An aspartate on one of the target's helices offers its carboxylate at a site lined with other acidic side chains. The target is a DeoR/GlpR family DNA-binding transcription regulator from Bacillales, possibly a single domain of it, and its partner is a 91-residue minibinder.

Target sequence: MLPRLTKEVSGYKERLILESSGKQEIGQIAADLVKDGDYVIFDASTTVHFAAQCLEAEDVTVVTNAIDVASVLADNENVTVHLLGGTLNGKHRFLFGAATLQKLSEYQVDKLFLGACGITADGISYPYEEDGAVKREMIRHADQVIVLADSTKFGKRLFHRISGLESIDMVITDKKPDEAMTQVLSDYDIKVIIAK

Starting binder: MSERERIIIILRLLLAALLRALRRLDEADAAEEEEEEEEEDDDDDDDDDDSEEDEWERRFARYRRRRRRKIMRKKLRFMMSQIERLIEALQ

The predicted pose of the binder on its target:
Amino acid sequence: MLPRLTKEVSGYKERLILESSGKQEIGQIAADLVKDGDYVIFDASTTVHFAAQCLEAEDVTVVTNAIDVASVLADNENVTVHLLGGTLNGKHRFLFGAATLQKLSEYQVDKLFLGACGITADGISYPYEEDGAVKREMIRHADQVIVLADSTKFGKRLFHRISGLESIDMVITDKKPDEAMTQVLSDYDIKVIIAK
Amino acid sequence: MSERERIIIILRLLLAALLRALRRLDEADAAEEEEEEEEEDDDDDDDDDDSEEDEWERRFARYRRRRRRKIMRKKLRFMMSQIERLIEALQ
Repeated sequence: MLPRLTKEVSGYKERLILESSGKQEIGQIAADLVKDGDYVIFDASTTVHFAAQCLEAEDVTVVTNAIDVASVLADNENVTVHLLGGTLNGKHRFLFGAATLQKLSEYQVDKLFLGACGITADGISYPYEEDGAVKREMIRHADQVIVLADSTKFGKRLFHRISGLESIDMVITDKKPDEAMTQVLSDYDIKVIIAK
Repeated sequence: MSERERIIIILRLLLAALLRALRRLDEADAAEEEEEEEEEDDDDDDDDDDSEEDEWERRFARYRRRRRRKIMRKKLRFMMSQIERLIEALQ
């Protein structure tokens, strides 16, 4: 039986409140993975937002299309921020468009911290084409793809599938996925970290 | 020979083919790594500023090829895991 298609998600401000405790725990573990001197991409995601808040590594370069991630990091003297330009989606607070994709293609980074809207055995998916296009390009330019996803994202499929699981190296989540999902992740050699 | 036994033999032949594909990916990685080492030894002869941009493009292309092979390796390992479970279930 195919997973049910989820057509829309709530706005960014609402998502910051939903499951915030789990997102904070996931964000802390993600921030701890960033080493001094790393080049990273921080995705436009409320879970990645919490990772940005927890970032303590020094001499880090962050590429992002997320205006709130950039705002959080603007006060961090240890971080240089490259804010990708483009057109702003006000509800979901990400920058997108042809200029965004072109500038992003000029980077190669050590780590991508990627938010999730839906994860199934068939891959990762998002509700909006323009958001998905930027995320697909981010995946192409990172040595290590780290997905930050609270447990509510497993079993959901949204309209725009942007990648299969073969492109993912690590998933950080707040609860262990069910046995079937755990097996699929293991079969793709994806490291799973459970934030407690 | 039973139908079950025939199927297992075919599945084992597929596993062997997937193993050969994995070895080819490993060989490509090793060959590219050896090429990279040779280029580093030669770079000391050239202090032209234009060569910095060309070096960056070669490094960028090399990283993308390694990433592509990494993804293919994950796909092959996944397929092998599925085949191994099928064989186990048929035994």

Every effect described here rests on a computer model's assessment of a predicted interface, so neither structures nor outcomes are measured.

That aspartate is the target's D187, and its acidic company includes D110, D143, E166, D169 and D189. The binder faces them with its second helix, where all the mutations fall. Each design is compared with the parent sequence, meaning the best one so far.

## Design 1: positions 75 and 78

Should we consider K75→A + F78→W a downgrade from the parent sequence?

Prediction: Yes, a large downgrade.

In the parent, the binder's K75 rests against target E166, and its F78 against target D187 and Y188. After the mutations, the model cannot place the binder with confidence, so there are no reliable new contacts to read. Tryptophan may be too bulky here, but either mutation could be responsible.

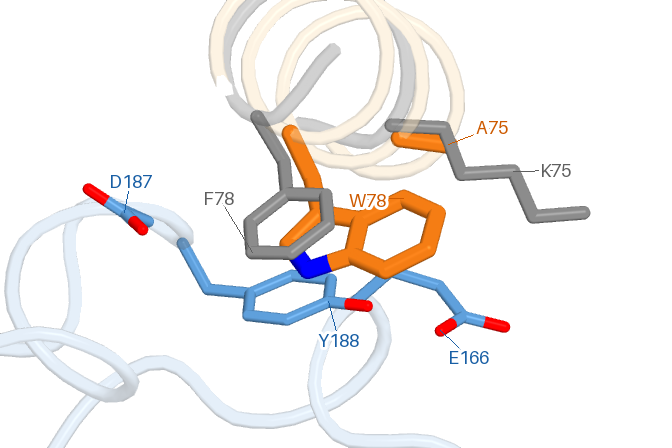
K75→A + F78→W near target E166, D187 and Y188, with old side chains gray, new ones orange and target residues blue. Here and below, any dashes link polar atoms that lie close in one sampled model; the description keeps to bonds found in a majority of the models.

## Design 2: position 81

What's the binding verdict on S81→A?

Prediction: Favorable, with stronger binding expected.

Serine and alanine both sit against target D187, so the contacts alone don't explain the gain. Alanine favors a helix more than serine does, which may steady this stretch of the binder. A81 joins the parent sequence.

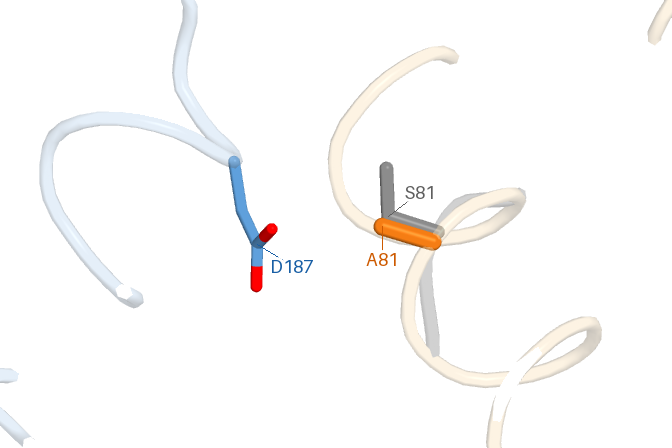
S81→A beside target D187.

## Design 3: position 77

Does R77→L make the binder–target association less stable?

Prediction: No, the modelled association becomes more stable.

The arginine forms a salt bridge with target D189, while leucine simply lies against that residue. The binder's R67 and K74 also lose hydrogen bonds to the target backbone, so the gain is not obvious from the contacts. Perhaps an exposed salt bridge is worth little here and leucine fits more snugly. L77 is carried forward.

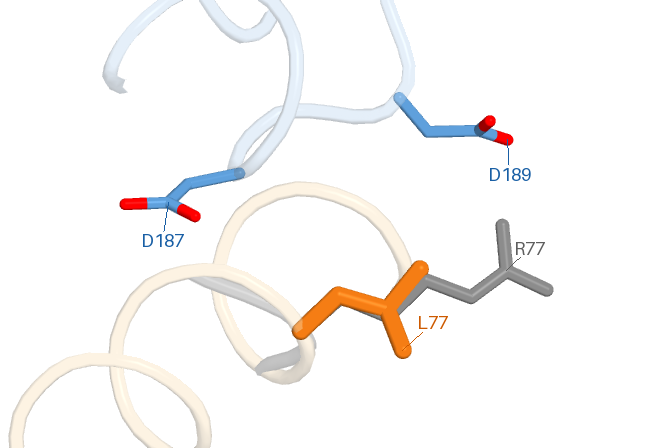
R77→L near target D187 and D189.

## Design 4: position 63

Does Y63→R leave binding unchanged?

Prediction: Yes, computed binding is essentially unchanged.

The tyrosine leans on target Q108 and D143. Arginine keeps the Q108 contact, hydrogen-bonds to the backbone of target V109, and forms salt bridges with target D110 and D143. Meanwhile the binder's F60 loses touch with target H141. The charges are well matched, yet bring no net gain, and the parent stands.

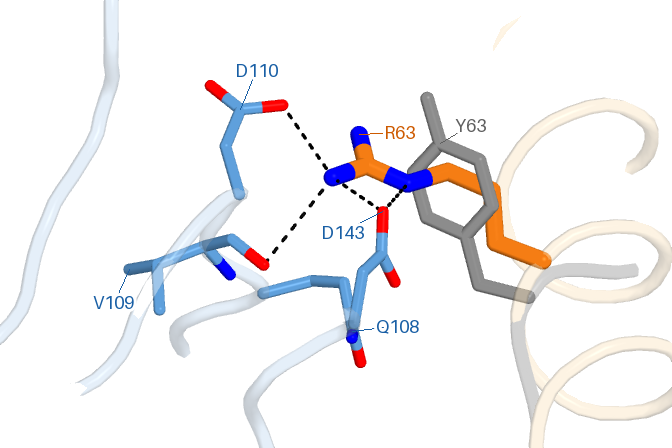
Y63→R among target Q108, V109, D110 and D143.

## Design 5: position 86

L86→M: keep or toss, binding-wise?

Prediction: Either, as modelled binding is unaffected.

Neither side chain makes lasting contact with the target, so exchanging one hydrophobic residue for another plausibly matters little. The contact between binder F60 and target H141 drops out here too. The parent keeps L86.

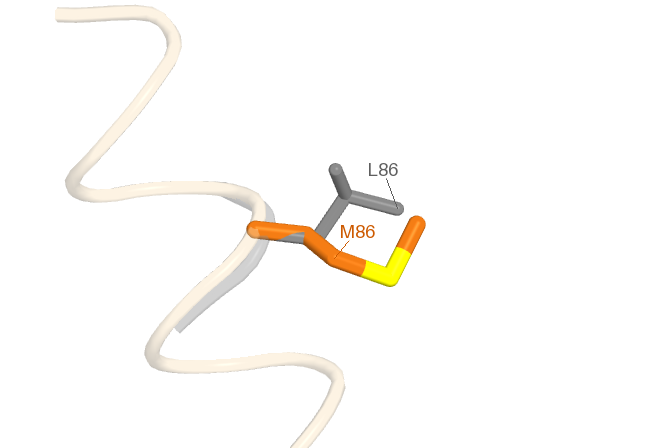
L86→M, with no target residue near enough to draw.

## Design 6: position 64

Is R64→Q a step down from the parent sequence?

Prediction: No, essentially a lateral move.

In this parent, R64 has no persistent partner. Glutamine hydrogen-bonds to the backbone of target R140, while the binder's R67 shifts toward target I139 and R140, giving up its bonds to D143, S167 and D169. The gains and losses may cancel, and R64 stays.

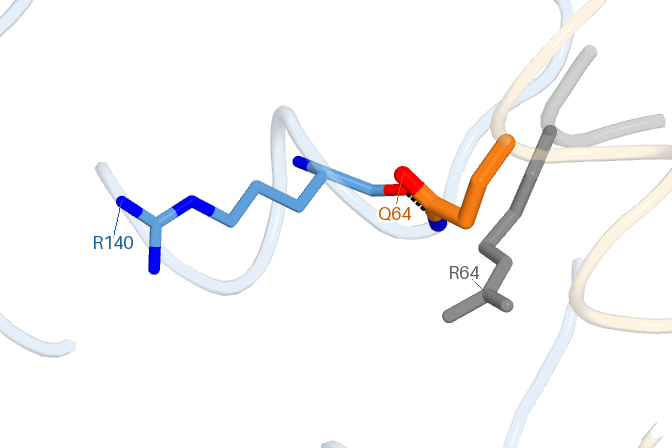
R64→Q beside target R140.

## Design 7: position 75

How does K75→S fare on binding?

Prediction: Indifferent, with no real change in computed binding.

Lysine lies against target E166 without forming a salt bridge, and the short serine only grazes it. The binder's R64 also comes near the like charge of target R140. The long lysine appears dispensable, but with no gain the parent is unchanged.

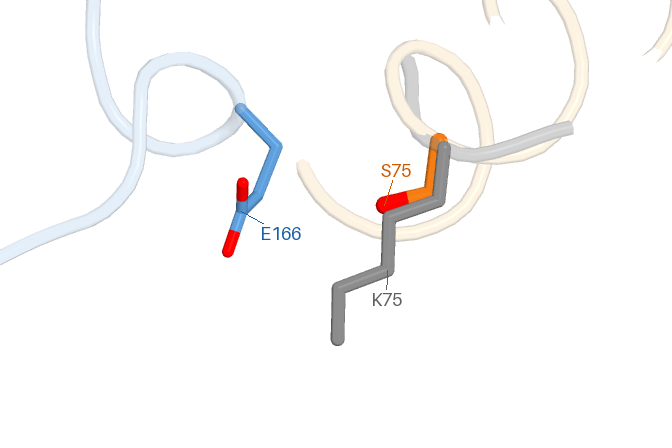
K75→S beside target E166.

## Design 8: position 71

Does I71→Q loosen the association?

Prediction: No, modelled stability is about the same.

Glutamine preserves isoleucine's contact with target E166 and adds a hydrogen bond to target S167. The binder's R67 again trades partners, leaving target D143, S167 and D169 for the backbone of I139 and A142. A neutral polar residue seems acceptable here, though the parent retains I71.

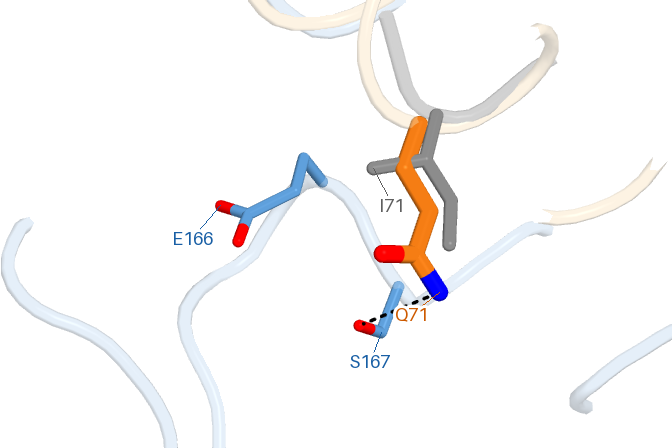
I71→Q near target E166 and S167.

## Design 9: positions 70 and 77

Is binding the same after K70→E + L77→I?

Prediction: No, computed binding falls sharply.

The binder's K70 forms a salt bridge with target D169 and a hydrogen bond to the backbone of target D143. Glutamate loses both and puts a negative charge beside D169. Isoleucine at 77 only brushes target D187 and D189, where leucine sits against D189. Repulsion is a likely contributor, but the pair cannot be separated, and neither is adopted.

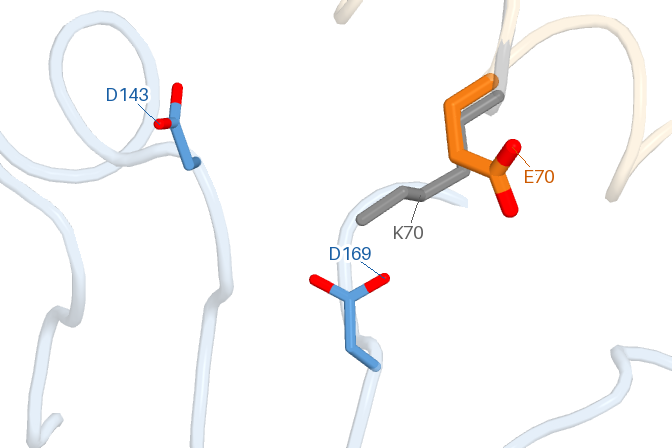
K70→E near target D143 and D169.

## Design 10: position 70

Should we keep or toss K70→R?

Prediction: Either, since expected binding hardly moves.

Arginine reproduces both of lysine's interactions and adds a salt bridge with target D143. Nearby contacts reshuffle, with binder W56 reaching target Q108 and binder F60 leaving target H141. Either positive side chain seems to serve, and K70 remains.

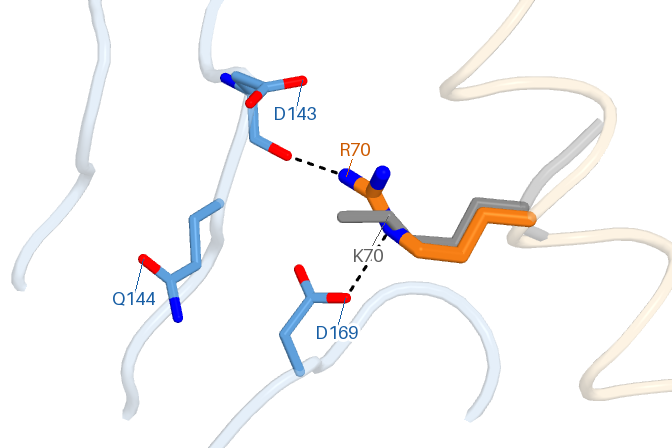
K70→R near target D143, Q144 and D169.

## Design 11: positions 67 and 71

Does R67→Y + I71→E count as a downgrade?

Prediction: Yes, a downgrade.

The binder's R67 hydrogen-bonds to the backbone of target D143 and S167 and pairs with target D169. Tyrosine lies against target I139 and R140 and bonds to S167, but cannot supply the salt bridge. Glutamate at 71 also bonds to S167, while crowding the like charge of target E166. Both mutations make the binder less positive against an acidic surface, which may explain the loss even though binder K74 picks up D169. Both are dropped.

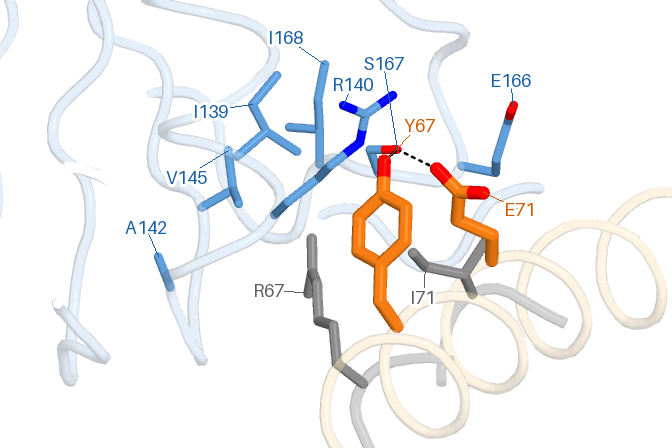
R67→Y + I71→E near target I139, R140, E166 and S167.

## Design 12: positions 71 and 77

What's the verdict on I71→Y + L77→K?

Prediction: Unfavorable, with weaker binding expected.

Tyrosine extends position 71's contact from target E166 to S167, while the binder's R67 loses its bonds to target S167 and D169. Lysine at 77 scarcely reaches target D187 and D189, so leucine's contact fades with no salt bridge in return. The ring may displace R67, or the leucine may be missed. The parent stands.

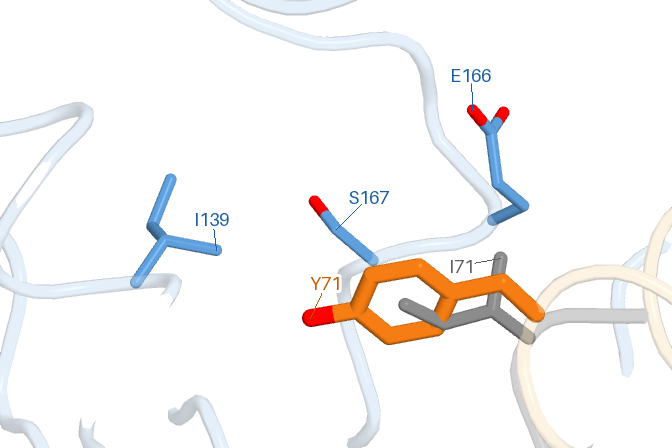
I71→Y near target I139, E166 and S167.

## Design 13: position 85

Does R85→L destabilize the complex?

Prediction: Yes, the modelled association becomes much less stable.

Arginine lies along target Q183 and forms a salt bridge with target D187. Leucine, shorter and uncharged, holds on to neither, and new bonds from binder K74 to target I168 and D169 fail to compensate. This single mutation suggests that R85 anchors its end of the interface, and the arginine stays. Notice how differently the same substitution fares at position 77.

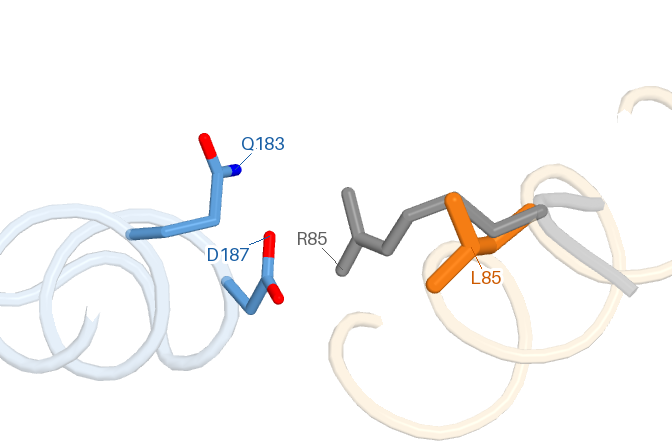
R85→L near target Q183 and D187.

## Design 14: position 60

Does F60→R leave binding where it is?

Prediction: Yes, computed binding is about the same.

The phenyl ring rests on target Q108 and H141, whereas arginine hydrogen-bonds to the backbone of target S105. This edge of the interface apparently accepts either arrangement. The parent keeps F60.

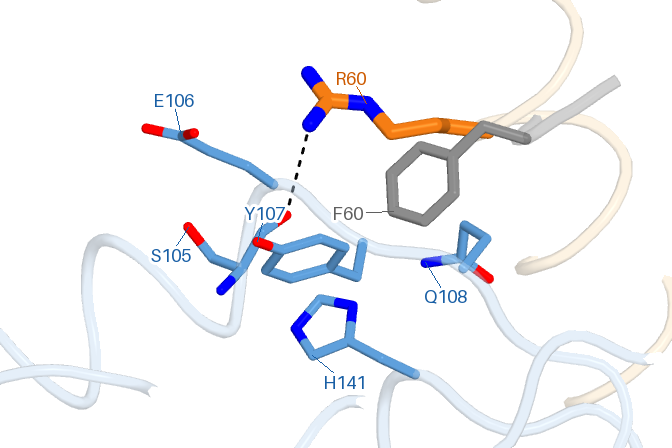
F60→R near target S105, Q108 and H141.

## Design 15: positions 63 and 75

Y63→R + K75→S: keep or toss?

Prediction: Keep, as modelled binding improves.

As before, R63 adds salt bridges with target D110 and D143 and a bond to the V109 backbone, while S75 all but lets go of target E166. The binder's R64 now hydrogen-bonds to target H141, and its R67 settles against target D143. Binder F60 loses target H141, and binder K70 loses its backbone bond to D143. Each mutation alone is neutral on this same parent, so the gain belongs to the pair, perhaps as two small effects adding up. Both are carried forward.

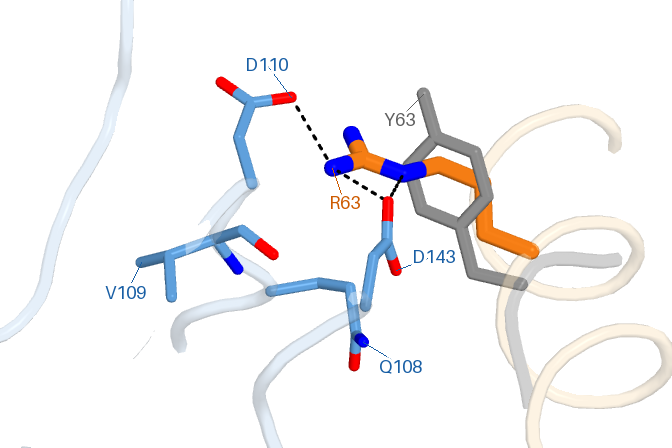
Y63→R among target Q108, V109, D110 and D143.

## Design 16: position 71

Should I71→V be considered a downgrade from the parent sequence?

Prediction: No, essentially a sideways step.

In the new parent, isoleucine touches target E166 and S167. Valine, one carbon smaller, keeps only E166, suggesting that the S167 contact adds little. I71 is retained.

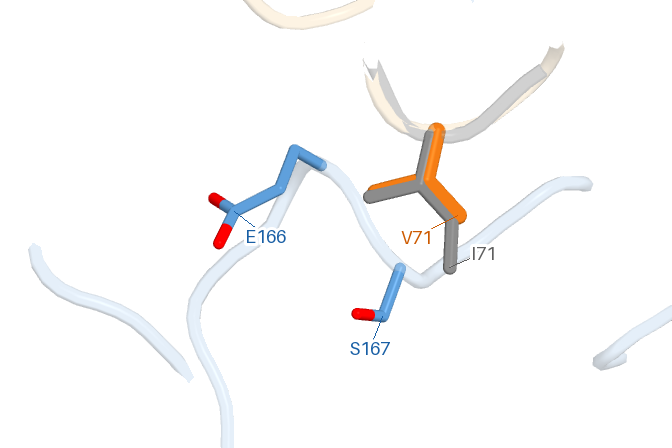
I71→V near target E166 and S167.

## What this target wants

The best design overall is design 15, which carries Y63→R + K75→S + R77→L + S81→A. It has a confidently modelled interface and is predicted to bind far better than the starting binder.

Final binder: MSERERIIIILRLLLAALLRALRRLDEADAAEEEEEEEEEDDDDDDDDDDSEEDEWERRFARRRRRRRRKIMRKSLLFMMAQIERLIEALQ

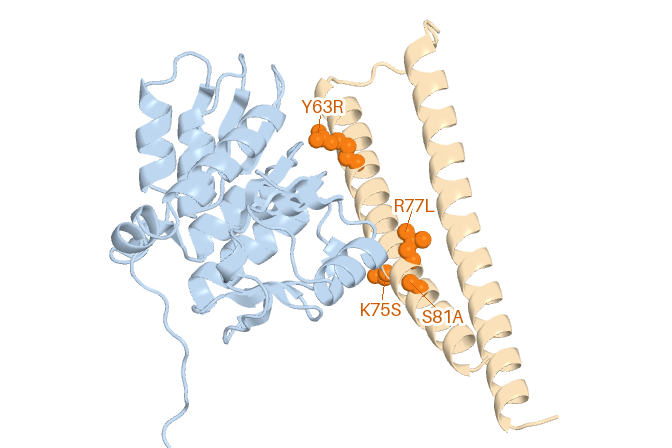
The final complex, with the target pale blue, the binder pale orange and side chains that differ from the start as orange spheres.

The predictions favor a helix that presents positive side chains to particular target carboxylates. The clearest case is binder R85 against target D187, which binder F78, A81 and Q82 also contact. Further along, binder R67 and a lysine or arginine at 70 meet target D169, while binder K74 bonds to the backbone of target Y188 and D189. Arginine at binder position 63 reaches target D110 and D143, with a predicted benefit seen only alongside serine at 75.

Positive charge is not favored everywhere: on the binder, leucine beats arginine at 77, and alanine beats serine at 81. Position 71 accepts isoleucine, valine or glutamine, and positions 60, 64 and 86 tolerate the substitutions tried.

The predictions argue most directly against replacing binder R85 with leucine. They also discourage glutamate at 70 or 71, tyrosine at 67 or 71, isoleucine or lysine at 77, and tryptophan at 78 with alanine at 75, although each of those warnings comes from a double mutation.